User: The target is an ATP-binding protein, or possibly one domain of it.

Target sequence: MTDADGQRDESGSGPVSIGRMTLYPEPESVARARRWFRKFLDPYDLSCSLDDCVLMISELVTNAILYGEAEDEWRVRVEWWRVNEALRVDVHNPGFPAHVRMRQPTADEAHGRGLCLVNELSDSWSAGPSPFGGTVVSFLVDGAWKS

Starting nanobody: QVQLQESGGGLVQAGGSLRLSCAASGNTSSIAIMGWYRQAPGKERELVASIDNGGSTNYADSVKGRFTISRDNAKNTVYLQMNSLKPEDTAVYYCAAEVVTRIAPGSRSYEVNVYWGQGTQVTVSS

A model of the two together, with the target as the first chain:
């Protein structure tokens, strides 16, 4: 019942943090996100396509960089979680006012190349306010773990 | 925390050479990748070269064959040997370190952060 490593609350099953990173809003951050995601997931016995997940992360980080409004010190935050049998990946963009306008269009822009791909390859995705300020776009892959 | 100190920049004539150094201090055992980036006036910062703990390197196409990155693990220092310099290489050069740490002791969860130096100016005159 309780996750053995205790990454969240201890009273029941819930999201368990697998990893996270912060990225400057720069082109090489896409490759950095891809590289470290592969590295951190490599020890896990996945039943989903790691290549597909890496592609989805590439598109979400790219979108966060392109549509984030750069004010001083903004960062893209990427987190990935085990949620029961699913893998969830959250991409947070703490940039703001133009960012908020873009948040609404990202939900409406499923036809956008990167968001279309996330929509095609994930079991679900969503966009909304981030607890770190700004916005978050998330995807979920059900049945991601073989264990 | 990781601190990075660049040195070796300066003014040089086209065709000349410079060697940049970046010394890392602090929690250097967690550094997984070090690299050099540059930013010319009015341009975005771009990767020049990077090197990981195993010695694997990556170079921008514009510098391949002219620049060489190397690492002295004993000194926690990364070098950029810059040969056949061109006016287009004029930029502020920044050292960066990608640091990987566990979220908590014993955890299989990791955090990746990037630390930057203050930069060193390289000016290549024609």
């Amino acid at each position: 019942m309780t996750d053995a490593d205790g990454q969240r609350d201890e009273s029941g099953s819930g999201p368990v943090s697998i990893g996270r990173m912060t990225l400057y809003p720069e082109p090489e951050s896409v490759a950095r996100a891809r590289r470290w995601f592969r590295k951190f997931l490599d020890p896990y016995d996945l039943s989903c396509s790691l290549d597909d997940c890496v592609l989805m992360i590439s598109e979400l980080v790219t979108n966060a960089i392109l549509y984030g409004e750069a004010e001083d010190e903004w960062r893209v935050r990427v987190e990935w979680w085990r949620v029961n049998e699913a893998l969830r990946v959250d991409v947070h963009n703490p940039g703001f006012p133009a960012h908020v306008r873009m948040r609404q269009p990202t939900a409406d822009e499923a036809h956008g190349r990167g968001l279309c791909l996330v929509n095609e390859l994930s079991d679900s995705w969503s966009a909304g306010p981030s607890p770190f300020g700004g916005t978050v776009v998330s995807f979920l892959v059900d049945g991601a773990w073989k264990s | 925390q990781v601190q990075l100190q660049e040195s070796g920049g300066g003014l040089v004539q086209a065709g000349g050479s410079l060697r940049l150094s970046c010394a890392a201090s602090g929690n250097t055992s967690s550094i997984a990748i070090m690299g050099w980036y540059r930013q010319a006036p009015g341009k975005e910062r771009e990767l020049v070269a990077s090197i990981d703990n195993g010695g694997s390197t990556n170079y921008a196409d514009s510098v391949k064959g002219r620049f060489t990155i190397s690492r002295d693990n004993a000194k926690n220092t990364v070098y950029l040997q810059m040969n056949s310099l061109k006016p287009e290489d004029t930029a502020v050069y920044y050292c960066a370190a990608e640091v990987v740490t566990r979220i908590a002791p014993g955890s299989r969860s990791y955090e990746v952060n990037v630390y930057w130096g203050q930069g060193t100016q390289v000016t290549v005159s024609s």

Advisor: All structures and outcomes here come from computed predictions, not from measurements.

User: Numbering each chain sequentially, what does V to P at position 112 of the nanobody do?

Advisor: V112, in CDR3, forms backbone hydrogen bonds with the target's R20 and T22 and packs against M21, W36 and F40. With proline, predicted affinity falls sharply, and no reliable pose emerges. Proline lacks a backbone NH, so it probably disrupts the pairing with this target strand.

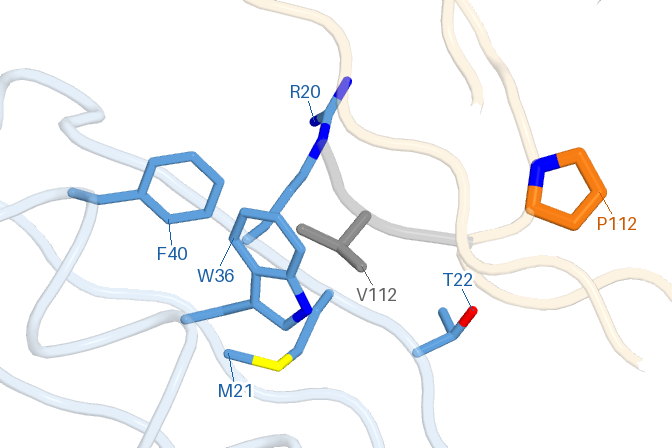
V to P at 112, overlaid on the earlier pose near R20, M21, T22, W36 and F40, with the old side chain gray, the new orange and target residues blue. Here and below, any dashes link polar atoms that lie close in one sampled model; the discussion ignores those that don't recur across predictions.

User: What about S to V at position 109?

Advisor: This CDR3 serine hydrogen-bonds to the backbone of the target's S17. The mutant scores below the reference, still the starting design. Valine only rests against S17, and its branched side chain may fit poorly here.

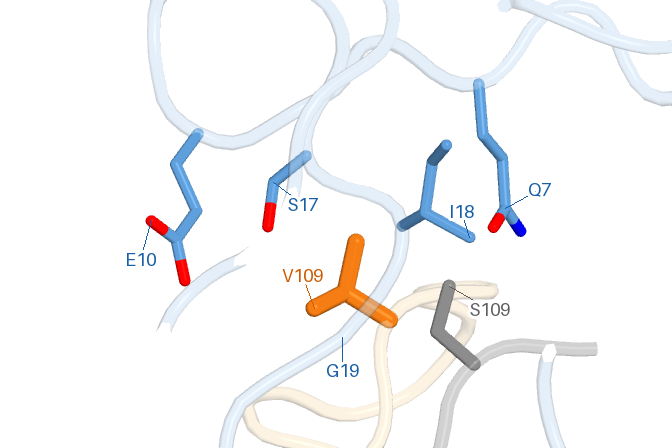
S to V at 109, with target residues Q7, S17 and I18.

User: And S to H at position 107?

Advisor: S107, also in CDR3, hydrogen-bonds to the target's Q7. The substitution is predicted to be harmless. Histidine finds no stable partner, while the binder's R108 gains contact with the target's Y44, so the Q7 bond seems dispensable.

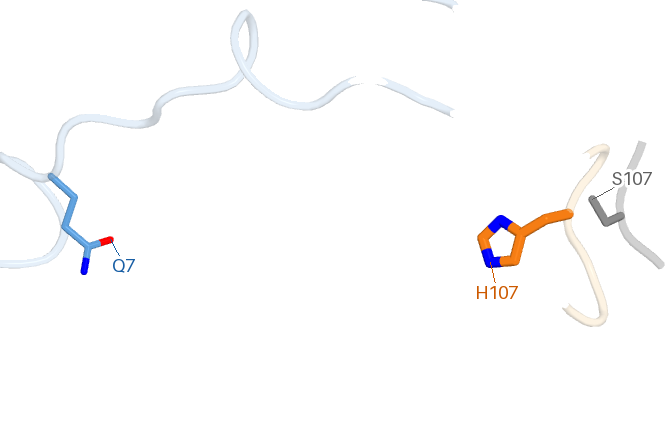
S to H at 107, with target residue Q7.

User: How does V to M at position 112 fare?

Advisor: Valine sits against the target's M21, W36 and F40, its backbone bonded to R20 and T22. Methionine is expected to enhance affinity, and this mutant becomes the reference. It keeps those contacts and reaches R32, while the binder's I103 gains contact with the target's G19. The longer, flexible side chain probably fills the space between strand and helix better while leaving the backbone pairing intact.

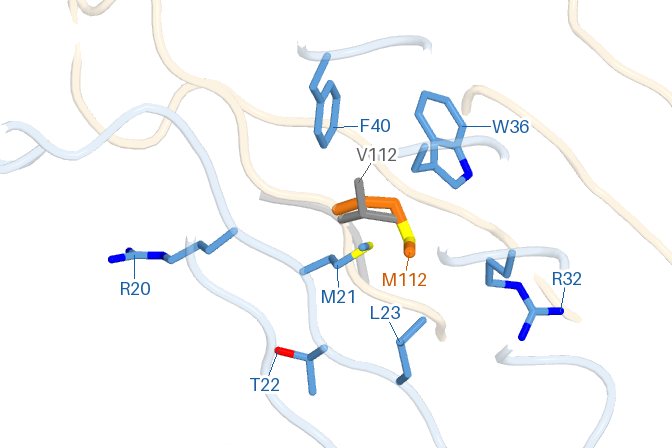
V to M at 112, with target residues M21, R32, W36 and F40.

User: What happens with S to Q at position 109?

Advisor: In the new reference, S109 hydrogen-bonds to the backbone of the target's S17 and I18 and packs against I18. Glutamine comes out behind in the prediction. It touches both residues but bonds to neither, and the binder's I103 loses G19. Though polar, it may be too large.

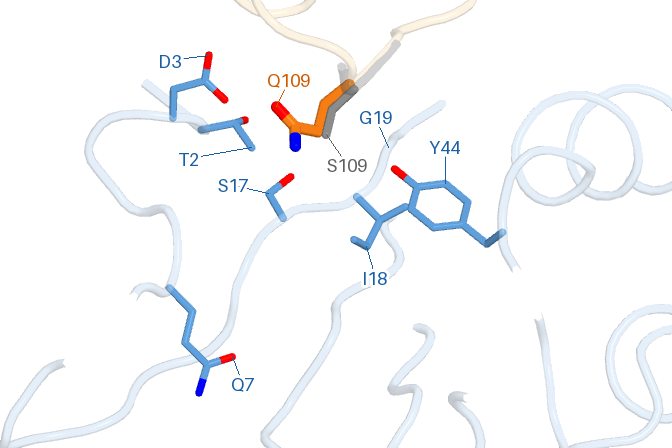
S to Q at 109, with target residues S17, I18 and G19.

User: And S to V at position 109, now alongside M112?

Advisor: It replaces that same serine, bonded to the target's S17 and I18. Predicted affinity falls steeply. Valine retains only packing against I18, and the I103 contact with G19 disappears. A branched side chain may crowd the loop against the strand.

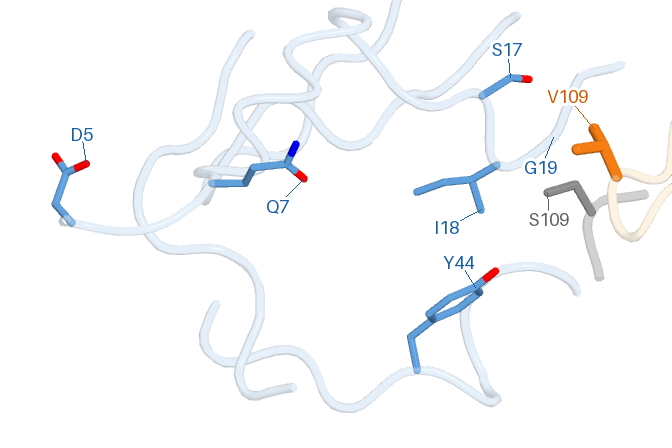
S to V at 109 in the M112 design, with target residues S17, I18 and G19.

User: What does E to L at position 98 do?

Advisor: E98, in CDR3, forms salt bridges with the target's R32 and R35, packs against R32 and hydrogen-bonds to W36. Leucine is predicted to be very harmful, leaving no dependable pose. It can neither balance the arginines' charge nor accept a hydrogen bond, which likely explains the loss.

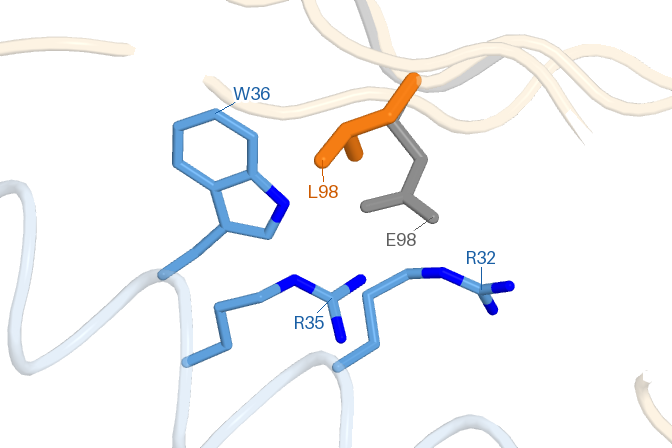
E to L at 98, overlaid on the earlier pose near target residues R32, R35 and W36.

User: How about Y to S at position 110?

Advisor: Y110, in CDR3, pairs its backbone with the target's R20 and lies against F40. The mutant scores about level with the reference. Serine keeps both interactions, although the binder's I103 loses G19, so the aromatic ring appears unnecessary.

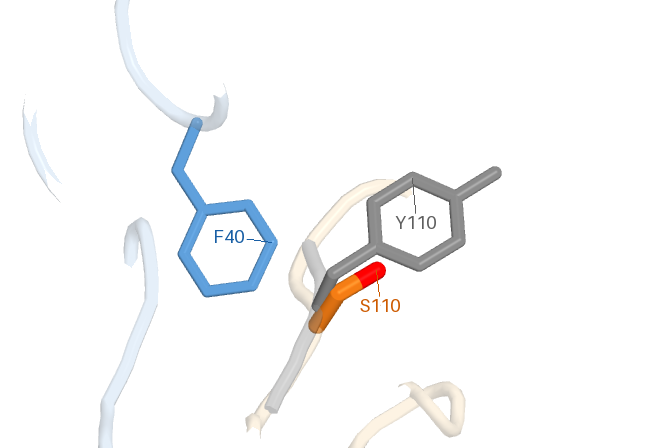
Y to S at 110, with target residue F40.

User: And R to H at position 108?

Advisor: This CDR3 arginine only grazes the target's Y44. Predicted affinity is essentially unchanged. Histidine brushes I18 and Y44, suggesting a peripheral position where the positive charge adds little.

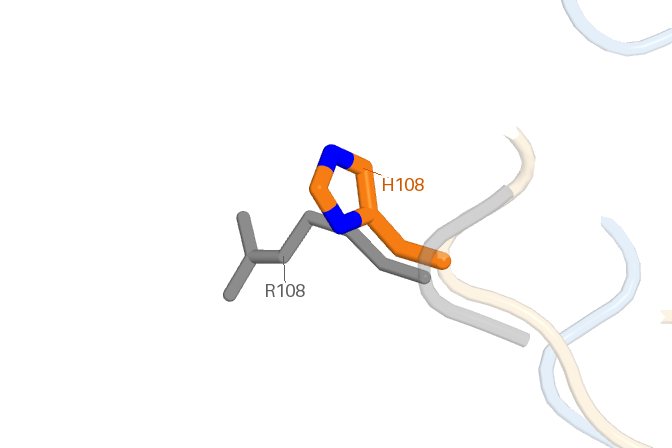
R to H at 108, with no target residue close enough to be drawn.

User: What about Y to F at position 110?

Advisor: Tyrosine contributes the backbone bond to the target's R20 and contact with F40. Phenylalanine is predicted to be harmless. Both interactions persist, so the hydroxyl apparently matters little.

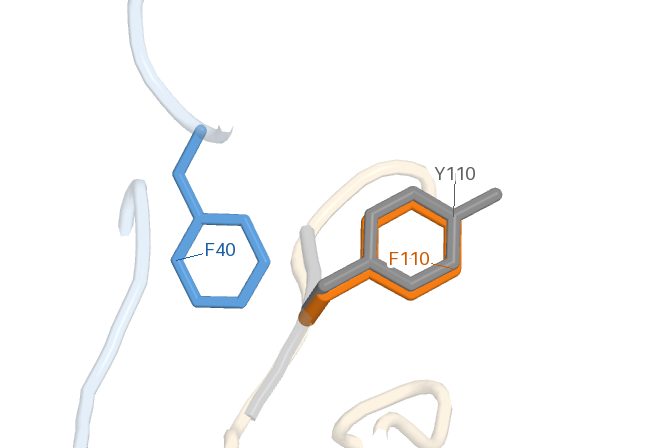
Y to F at 110, with target residue F40.

User: How does S to T at position 109 compare?

Advisor: Serine bonds to the target backbone at S17 and I18. Threonine is expected to reduce affinity. It packs against both and keeps the S17 bond, but the I18 bond goes, as does the I103 contact with G19. A hydroxyl is not enough, and the extra methyl may be the obstacle.

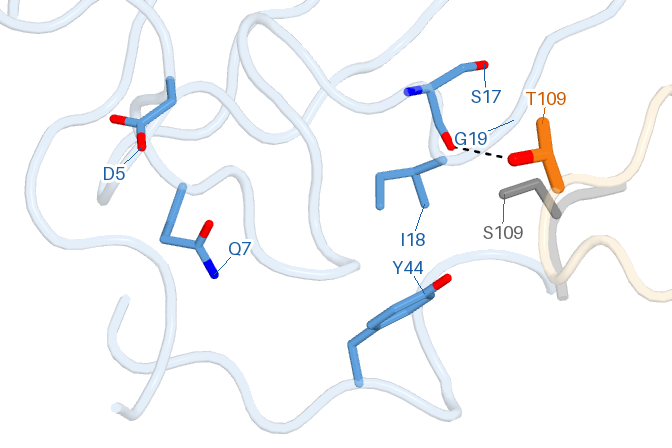
S to T at 109, with target residues S17, I18 and G19.

User: And Y to L at position 110?

Advisor: Again the starting point is tyrosine against the target's F40, backbone-bonded to R20. Leucine scores above the reference and is carried forward with M112. Its contacts are the same, so they do not explain the gain. Its shape may simply suit F40 better than serine or a ring does.

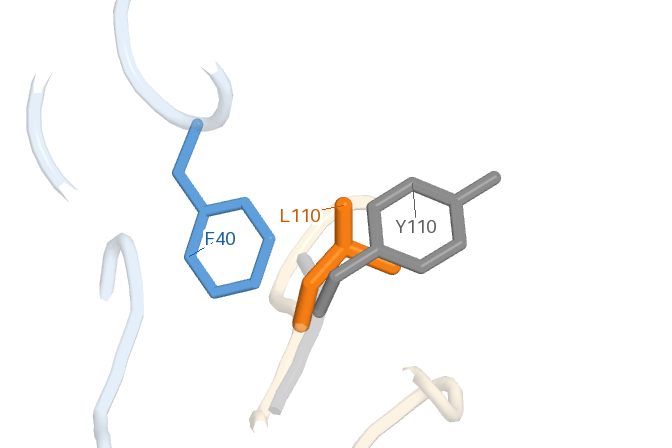
Y to L at 110, with target residue F40.

User: What does S to G at position 109 do?

Advisor: In the current reference, serine bonds to the backbone of the target's S17 and packs against I18. Predicted affinity rises, making this mutant the reference. Glycine hardly touches I18, but the binder's L110 gains a backbone hydrogen bond with that residue. Removing the side chain probably lets the loop extend its strand pairing. Since valine, glutamine and threonine all lose ground here, small size seems to matter more than serine's hydrogen bond.

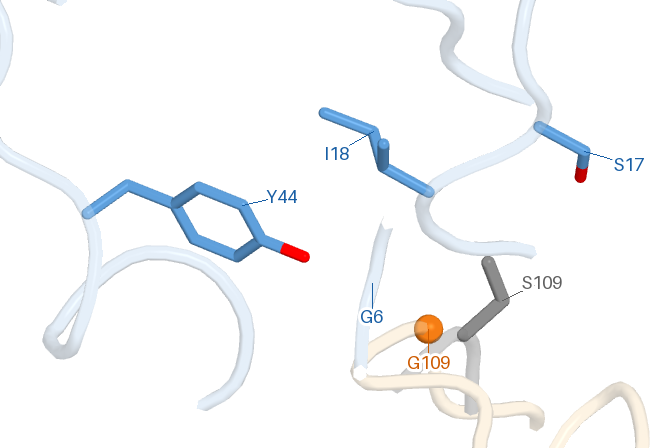
S to G at 109, with target residues S17 and I18.

User: What about R to W at position 108?

Advisor: Arginine now makes only glancing contact with the target's D5 and Y44. Tryptophan comes out behind in the prediction. It merely skims Y44, so the contacts offer little explanation, though a large hydrophobic ring left mostly unburied may be unfavorable.

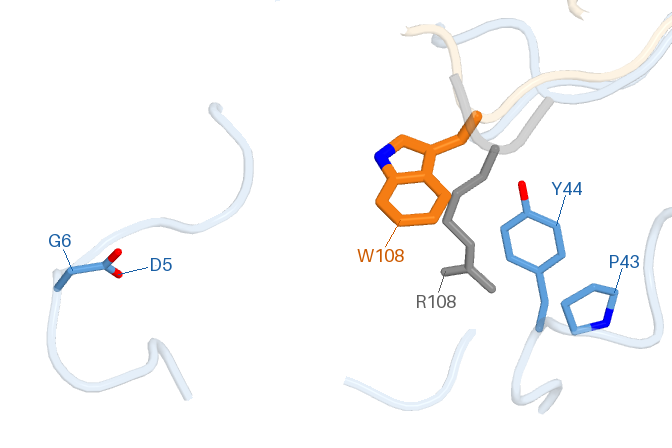
R to W at 108, with target residues D5 and Y44.

User: And A to D at position 32?

Advisor: A32, in CDR1, packs against the target's W36. The substitution is predicted to be harmful, even though aspartate keeps that contact and adds a salt bridge to K39. Placing a charge against the tryptophan may cost more than the bridge returns.

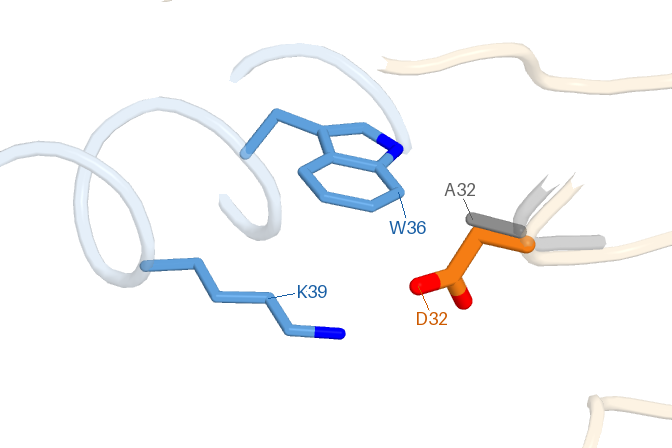
A to D at 32, with target residues W36 and K39.

User: Which design is best overall?

Advisor: The one carrying G109, L110 and M112, which scores far above the start and has a confidently predicted interface.

Its sequence: QVQLQESGGGLVQAGGSLRLSCAASGNTSSIAIMGWYRQAPGKERELVASIDNGGSTNYADSVKGRFTISRDNAKNTVYLQMNSLKPEDTAVYYCAAEVVTRIAPGSRGLEMNVYWGQGTQVTVSS

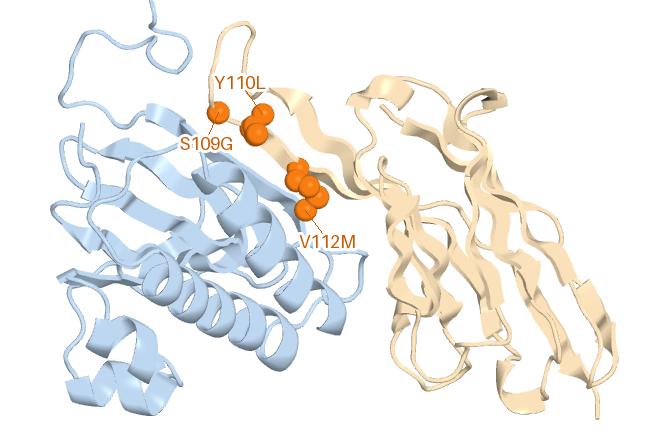
The final complex, with the target pale blue, the binder pale orange and side chains that differ from the start as orange spheres.

User: What does this target want from a binder?

Advisor: The predictions favor a CDR3 that pairs its backbone, through positions 110 and 112, with the target strand at I18, R20 and T22. They prefer glycine at 109, leucine at 110 against the target's F40, and flexible, hydrophobic methionine at 112 among M21, R32, W36 and F40. They also favor keeping acidic E98 opposite the target's R32 and R35, and small, nonpolar A32 against W36. Binder positions 107 and 108 tolerate histidine. They disfavor proline at 112, leucine at 98, side chains larger than serine at 109, tryptophan at 108 and aspartate at 32.